# Reading a Binder Interface, One Substitution at a Time

The target is an HD/PDEase domain-containing protein from Candidatus Woesearchaeota archaeon, and the sequence shown may be one domain of it. HD domains are generally known as metal-dependent phosphohydrolases. The binder is a 65-residue miniprotein. Every structure and every binding outcome here is computed; none is a laboratory measurement.

Target sequence: MNIEETKKFVQKAHEKQLRKYPENTPYYTHLFRVGNILSEYGFSDEVVKAGLLHDLVEDTDYELDYIKENFGDDIAKYVDFVSEDKNLPWKERKLEYIRKLFSNESPIESIAISMADKIDNLEDSKKAHEEIGDEFFKKYMGSKKYHMWNYNNYFTELEKYLLNKNNASLNEMLARLKKVLKYLNNN

Starting binder: MMTREELMEYHIRKALEEGLSPSEVKEEVARQMGVEIDDSFEDEFIDSASRVDPDFFDDGKRRER

Predicted complex (target, then binder):
């Protein structure tokens, strides 16, 4: 499948899924923005497609074998390393995601996809907080504390991982993440 | 006899059935259990809520049912 076919596929696969905020916002809009971020930073079409697919295994009944058969082994591997195990308790689930993503086995493409995903979610949260203040976290996210705990842990390990990597796109994305996290931690 | 954990999960399920938002669920559960929302409560709540609904704390995710 090319990028346009992949967009149609994920739009259908997630058609009953919504964003929490704004209310009634289709979930695929997040997936398309993740793909756009990856494209804008110059990542390959294969990475962009994997970004579009990044929640397929996590949020639907589709499995990695479907991705292998229809998109190839590389895209399936990229998605595998950004998929959470929802059978774990929440804190363990978030810590295991971080451990797996930053392991030696993880492809750098999965790091890029994960960063694009976090950029989109955090910048959406910043926009929501600018519009309705702390009501965003109270009404739609349950608790700012839990989200910031997770994102601060993620960023700490991401900085360590990238310390000796000379990748200009990833370093620009890191700076972008740091900026939005500074806003959310201080507000 | 319900454990503290089972009681918390019961109140979470009931609040979700009533259509309460995530913030409303947390406040209602604390009210029903007669406790203040402090760090100890939040740690218990996060685990119990995620067992009841794995998407409860996931960024931007909600499923139509």
């Amino acid at each position: 499948m090319n990028i346009e076919e992949t967009k149609k596929f994920v739009q259908k696969a997630h058609e009953k899924q919504l964003r929490k905020y704004p209310e009634n916002t289709p979930y695929y809009t997040h997936l398309f923005r993740v793909g756009n971020i990856l494209s804008e930073y110059g990542f390959s079409d294969e990475v962009v497609k994997a970004g579009l697919l990044h929640d397929l295994v996590e949020d639907t009944d589709y499995e990695l074998d479907y991705i292998k058969e229809n998109f190839g082994d590389d895209i399936a591997k990229y998605v595998d390393f950004v998929s959470e195990d929802k059978n774990l308790p929440w804190k363990e689930r978030k810590l295991e995601y971080i451990r797996k993503l930053f392991s030696n086995e993880s492809p750098i493409e999965s790091i890029a996809i994960s960063m694009a995903d976090k950029i989109d979610n955090l910048e959406d949260s910043k926009k929501a907080h600018e519009e309705i203040g702390d009501e965003f976290f109270k009404k739609y996210m349950g608790s700012k504390k839990y989200h910031m705990w997770n994102y601060n842990n993620y960023f700490t390990e991401l900085e360590k991982y990238l310390l000796n990597k000379n990748n200009a796109s990833l370093n620009e994305m890191l700076a972008r993440l740091k900026k939005v996290l500074k806003y959310l931690n201080n507000n | 006899m319900m454990t503290r954990e089972e009681l918390m999960e019961y109140h979470i399920r009931k609040a979700l059935e009533e259509g309460l938002s995530p913030s409303e669920v947390k406040e209602e559960v604390a009210r029903q259990m007669g406790v203040e929302i402090d760090d100890s409560f939040e740690d218990e709540f996060i685990d119990s809520a995620s067992r009841v609904d794995p998407d409860f704390f996931d960024d931007g995710k909600r499923r139509e049912r």

The target site combines the strand Q17 to R19, a helical patch around W90, K91, R93 and K94, and a second patch running from K138 to H147. Much of it is positively charged, with many lysines. W90, M141 and Y146 add aromatic and greasy surface, while E58, D59 and E84 form a smaller acidic area. The starting binder is the first baseline, and a candidate replaces it only when the model ranks that candidate higher.

## 1. E42P with D58K

Problem: Binder E42 lies in helix 3 and D58 in a loop. What happens when they become proline and lysine together?

Solution: The candidate is much less likely to bind, by the model, and the baseline stays. In the baseline, E42 rests on target Y146, while D58 forms salt bridges with target R93 and K94 and its backbone hydrogen-bonds to K20. Neither new residue has a reliably placed contact. K58 probably repels R93 and K94, but the effect of P42 cannot be separated from it.

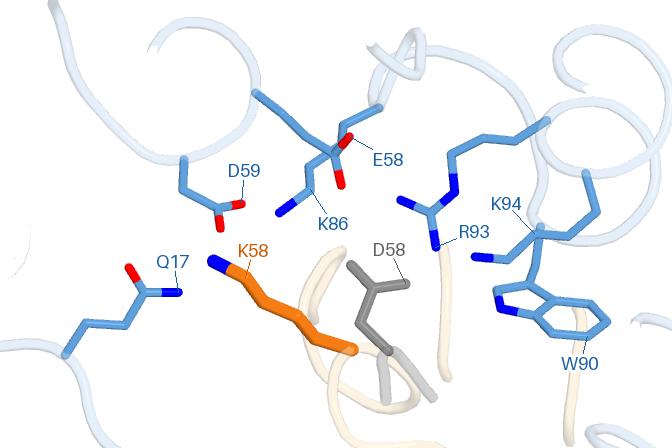
Close-up of D58K laid onto the earlier design's pose, with the old side chain gray, the new one orange and target residues, including R93 and K94, blue. Throughout, dashed lines are the polar contacts of just the one model drawn; the text counts only contacts that most of the models share.

## 2. K26R with E42T

Problem: K26 is in binder helix 2, E42 in helix 3. Can arginine and threonine take their places?

Solution: This pair is less likely to bind, by the model, so the baseline is kept. Before the change, the K26 side chain hydrogen-bonds to the backbone of target G142, and E42 lies against Y146. Afterward, neither position has a contact the model places with confidence. R26 keeps the positive charge, so charge alone does not explain the drop, and the contacts do not show which substitution matters more.

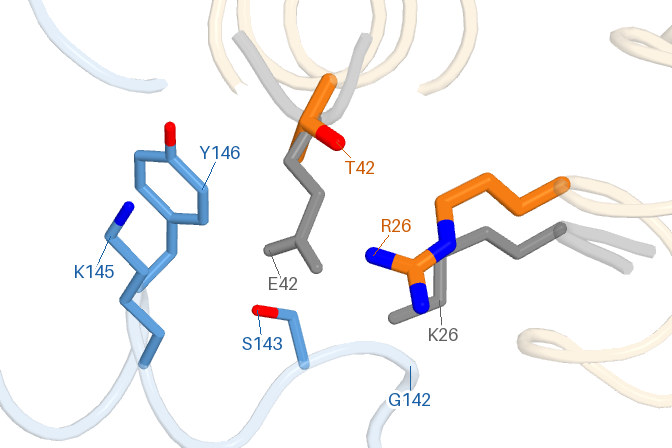
Close-up of K26R and E42T near target G142, S143, K145 and Y146.

## 3. F57R

Problem: F57 sits in a binder loop. Does a long, charged arginine work there?

Solution: No gain appears: the model rates the candidate less likely to bind, and F57 remains. The phenylalanine packs against target W90, whereas R57 has no dependable placement. A likely reason is that arginine gives up an aromatic contact with W90.

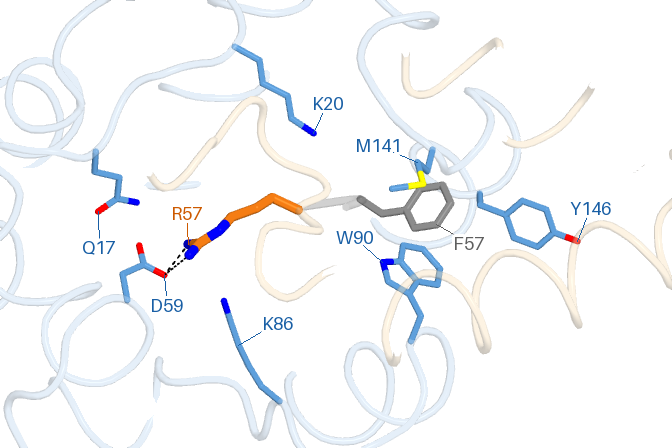
Close-up of F57R, with target residues including W90, K86 and Y146.

## 4. F57Y

Problem: What if the same loop position keeps its aromatic ring but gains a hydroxyl?

Solution: By the model, the substitution makes the design more likely to bind, and Y57 enters the baseline. Y57 still packs on target W90 and now also touches G142 and S143, while its backbone hydrogen-bonds to H147. Elsewhere, binder D47 gains contacts with P89 and W90, although binder K61 loses salt bridges with target D55 and E58. Keeping the ring while widening its contacts probably helps.

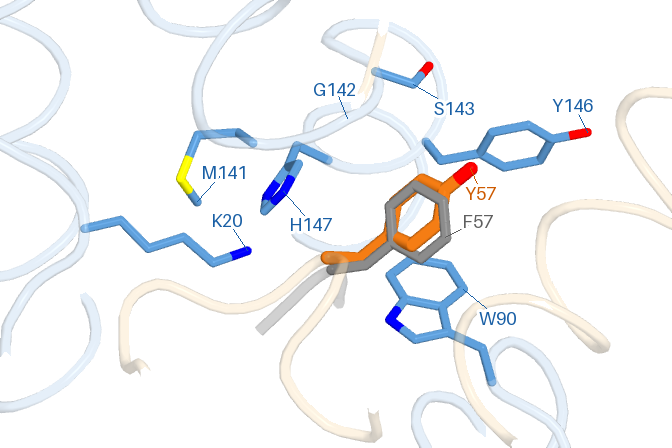
Close-up of F57Y, with target residues including W90, G142, S143 and H147.

## 5. D58E

Problem: Position 58 holds an acid in the binder loop. Does a slightly longer acid change anything?

Solution: It does: the candidate is more likely to bind, by the model, and E58 joins the baseline. Binder E58 keeps the salt bridges with target R93 and K94 and the backbone hydrogen bond to K20. It also packs on K86 and hydrogen-bonds to W90. Nearby, binder D59 gives up R19 and gains N121. The longer side chain plausibly reaches more of the surface without losing its charge.

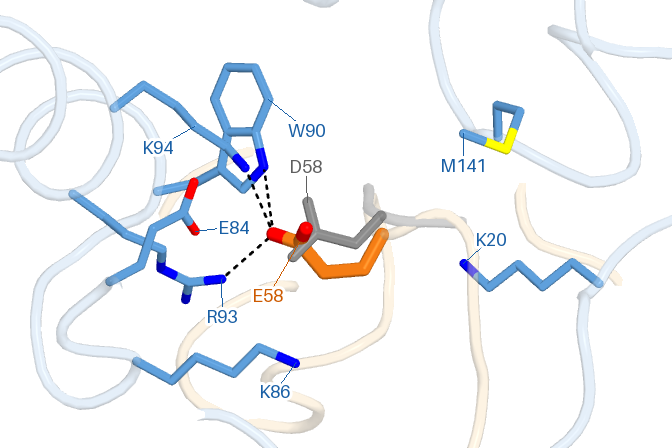
Close-up of D58E, with target residues including K86, W90, R93 and K94.

## 6. E58H

Problem: Could histidine, a polar ring, replace the acid at binder position 58?

Solution: The model makes this candidate much less likely to bind, so E58 stays. H58 retains the backbone hydrogen bond to target K20 and forms a new one with target E58, but the salt bridges with R93 and K94 are gone. Binder D59 gains contact with Y151, yet the backbone pairings of D59 with K20 and of K61 with L18 disappear. Losing the negative charge is the likeliest cause.

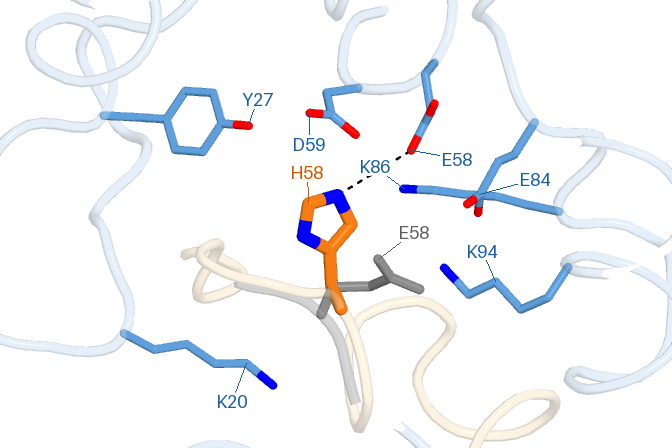
Close-up of E58H, with target residues including K20, E58, K86 and K94.

## 7. S21E with D55P

Problem: S21 and D55 both occupy binder loops. How does the design respond to glutamate at one and proline at the other?

Solution: Poorly: it is much less likely to bind, by the model, and the baseline holds. S21 had packed on target K139, but E21 only grazes K138. D55 had a salt bridge with K86 and a backbone hydrogen bond to K20, whereas P55 merely skims L18. The whole pose moves, costing binder D39 its salt bridge with K145, while I12 and L16 gain contact with M141. Losing D55's charge may contribute, but the substitutions were not tested apart.

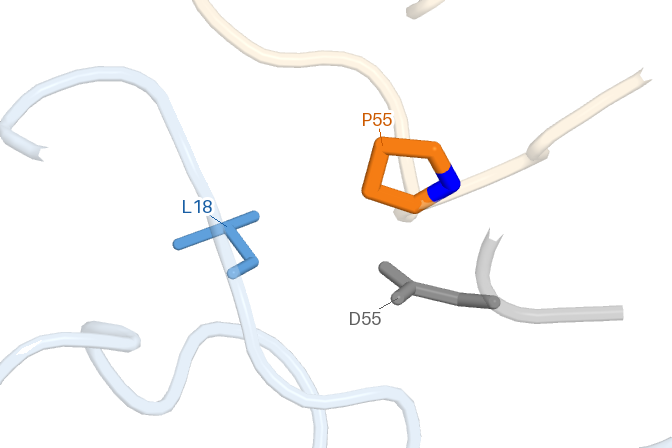
Close-up of D55P near target L18, with the old binder laid onto the new pose.

## 8. P22A with D59F

Problem: P22 starts helix 2, and D59 is in the loop beside E58. What do alanine and phenylalanine do here?

Solution: Together they are more likely to bind, by the model, and both are carried forward. A22 pairs backbone to backbone with target K139, where P22 only packed. F59 gives up D59's hydrogen bond to N121 but keeps the backbone pairing with K20, and it packs on R19, N121, M141 and Y151. A large nonpolar ring plausibly suits M141 and Y151, though the gain cannot be assigned to either substitution alone.

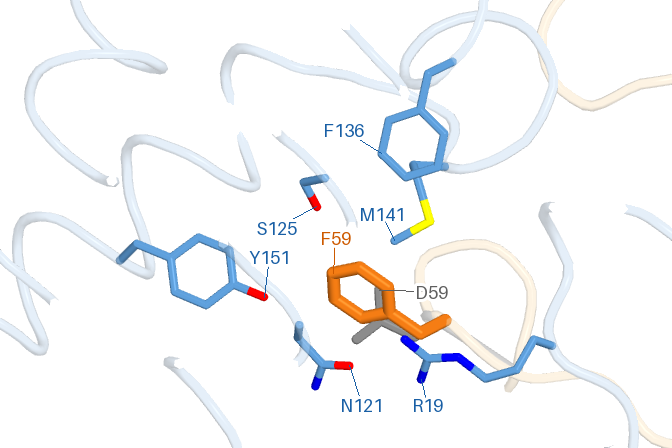
Close-up of D59F, with target residues including R19, N121, M141 and Y151.

## 9. F59Y

Problem: Tyrosine replaced phenylalanine at binder position 57. Does the same swap pay at 59?

Solution: The candidate is about as likely to bind as the baseline, by the model, so F59 is retained. Y59 keeps target R19, M141 and the backbone pairing with K20. It trades N121 and Y151 for D124 and F136, and its side chain hydrogen-bonds to the backbone of Y21. With the aromatic ring preserved, these exchanges may simply balance.

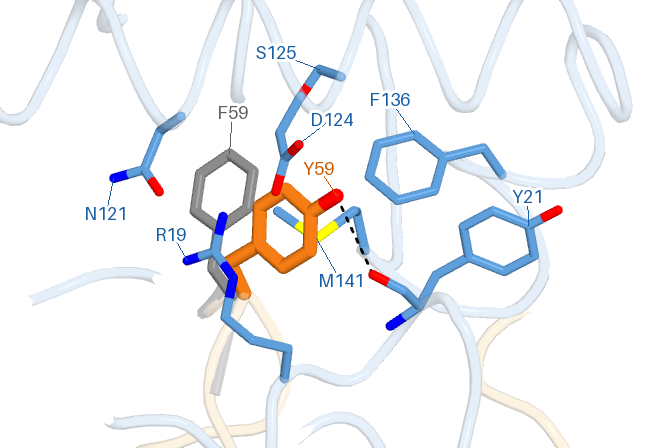
Close-up of F59Y, with target residues including Y21, D124, F136 and M141.

## 10. G60D with E64Q

Problem: G60 begins the binder's strand, and E64 lies near its end. Can the first take an acid while the second loses one?

Solution: The pair is less likely to bind, by the model, and is dropped. G60 makes only light contact around target L18 and Y27. D60 hydrogen-bonds to Q17 and packs on Y27, but it brings a negative charge close to target D59. E64's faint contact with K16 is not replaced by Q64, and binder D47 loses its hydrogen bond to the W90 backbone. Repulsion from D59 may outweigh the new contacts, but the pair leaves this unproven.

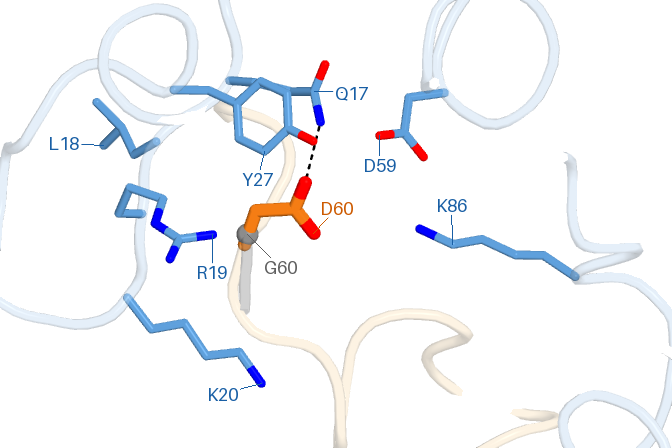
Close-up of G60D, with target residues including Q17, Y27 and D59.

## 11. E58W

Problem: W90 is nearby on the target. Would a tryptophan at binder position 58 be a good partner?

Solution: By the model it is much less likely to bind, and E58 stays in the baseline. E58 holds salt bridges with target R93 and K94, while W58 has no trustworthy placement at all. The probable reason is again the missing negative charge, which aromatic surface does not replace.

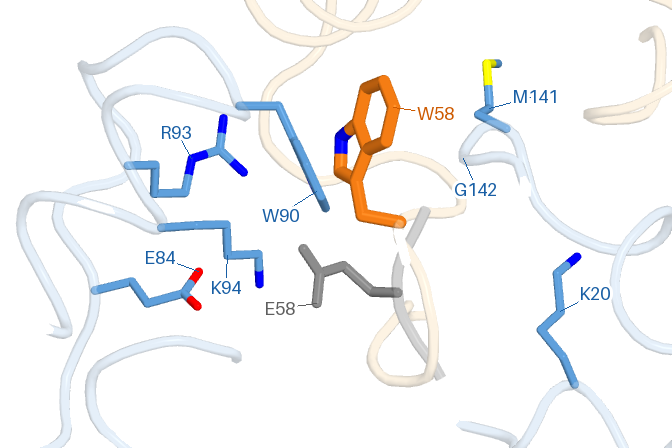
Close-up of E58W, with target residues including W90, R93, K94 and M141.

## 12. S21D with R63S

Problem: S21 precedes helix 2, and R63 is in the binder's final loop. What follows from adding an acid and removing a base?

Solution: The design becomes more likely to bind, by the model, and the baseline takes both substitutions. D21 packs on target K139, just as S21 did. S63 loses R63's contacts with E15 and L18 but keeps the backbone pairing with K16, and its side chain hydrogen-bonds to the K16 backbone. Making the binder less positive plausibly suits a lysine-rich surface, though the two contributions remain entangled.

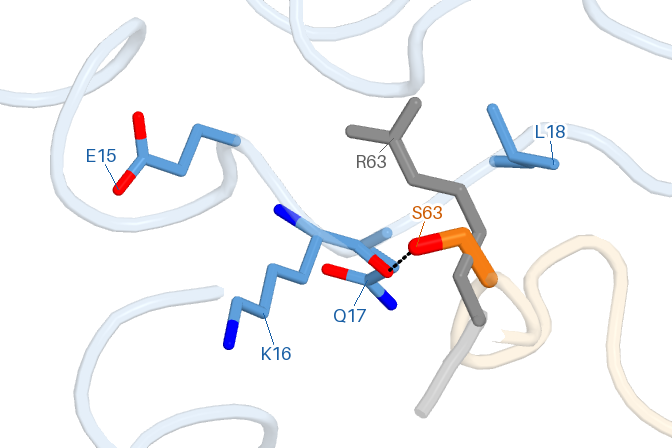
Close-up of R63S near target E15, K16, Q17 and L18.

## 13. S23K

Problem: S23 lies near the start of binder helix 2. Does a lysine there find a useful partner?

Solution: It finds one, yet the candidate is only about as likely to bind, by the model, and S23 stays. K23 gains a salt bridge with target E135 while keeping S23's backbone pairing and packing with K138. Binder R62 loses its hydrogen bond to the D59 backbone. Placing another positive charge beside K138 may offset the new salt bridge.

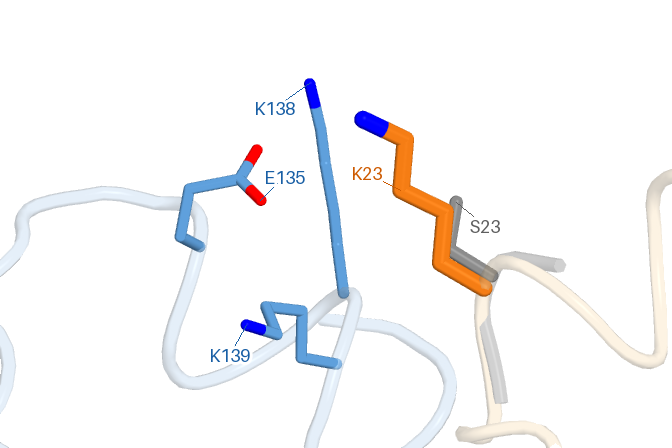
Close-up of S23K near target E135, K138 and K139.

## 14. K26I with D47T

Problem: K26 and D47 are polar residues in binder helices 2 and 3. How much changes when they become isoleucine and threonine?

Solution: Little: the candidate is about as likely to bind, by the model, and the baseline is unchanged. I26 loses K26's hydrogen bond to the target G142 backbone and settles on nothing new. T47 still packs on P89 but loses the hydrogen bond to the W90 backbone. Meanwhile, binder E42 gains a salt bridge with K145, and E58 packs on K86. These gains may compensate for the losses.

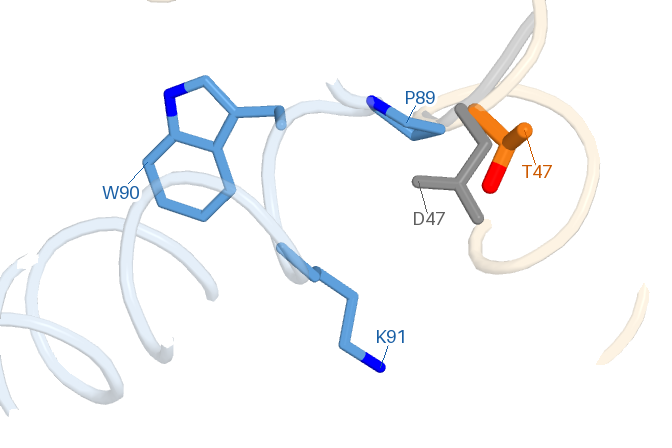
Close-up of D47T near target P89, W90 and K91.

## 15. D43F with F59N

Problem: D43 is in binder helix 3, and F59 is in the loop. What if the acid becomes aromatic and the aromatic becomes polar?

Solution: The swap is less likely to bind, by the model, so neither substitution is kept. D43 has a salt bridge with target K91 and hydrogen bonds to Y146, while F43 only packs on K91 and bonds to it through its backbone. N59 keeps R19, M141 and the K20 backbone pairing but loses N121. Binder D47 picks up a salt bridge with K91, evidently not enough to compensate. Loss of charge at 43 and of the ring at 59 could each contribute.

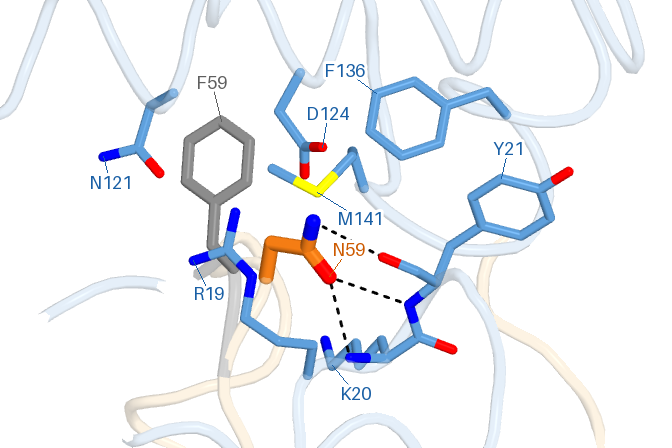
Close-up of F59N, with target residues including R19, N121, F136 and M141.

## The best design

The best design overall is the baseline left by candidate 12. It carries S21D, P22A, F57Y, D58E, D59F and R63S, and is much more likely to bind than the starting binder, by the model.

Final binder: MMTREELMEYHIRKALEEGLDASEVKEEVARQMGVEIDDSFEDEFIDSASRVDPDFYEFGKRSER

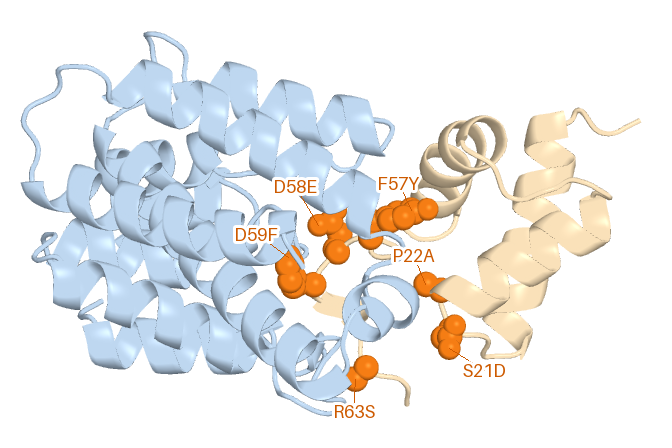
The whole final complex, target pale blue and binder pale orange, with side chains that differ from the start shown as orange spheres.

## What this target wants from a binder

Problem: Which positions carry the interface, and what should each one hold?

Solution: The clearest lesson is at binder position 58. The predictions favor an acid facing target R93 and K94, with glutamate ahead of aspartate; histidine and tryptophan fare much worse, as does lysine in a paired test. Position 57 favors an aromatic residue against W90, tyrosine over phenylalanine, and disfavors arginine.

Position 59 appears to favor an aromatic ring near M141. Phenylalanine and tyrosine score alike there, but the evidence against aspartate and asparagine comes from paired changes. Acids at 39, 43 and 55 face target K145, K91 and K86. Replacing 43 or 55 accompanies losses, again only in pairs, and 39 was never varied. I46 and S50 pack on W90 and were also left untested.

Along the strand edge, the backbone at 59, 61 and 63 pairs with target K20, L18 and K16, so side chains there should leave that pairing intact. Serine at 63 is compatible with it. Near target D59, an added acid at position 60 looks risky.

Overall, the predictions favor acids toward the lysines and arginine, aromatic residues over W90 and M141, and an undisturbed strand edge. They give reason for caution about proline at 42 or 55, though neither was tested alone. They also warn that a new contact, such as K23 with E135, need not improve predicted binding.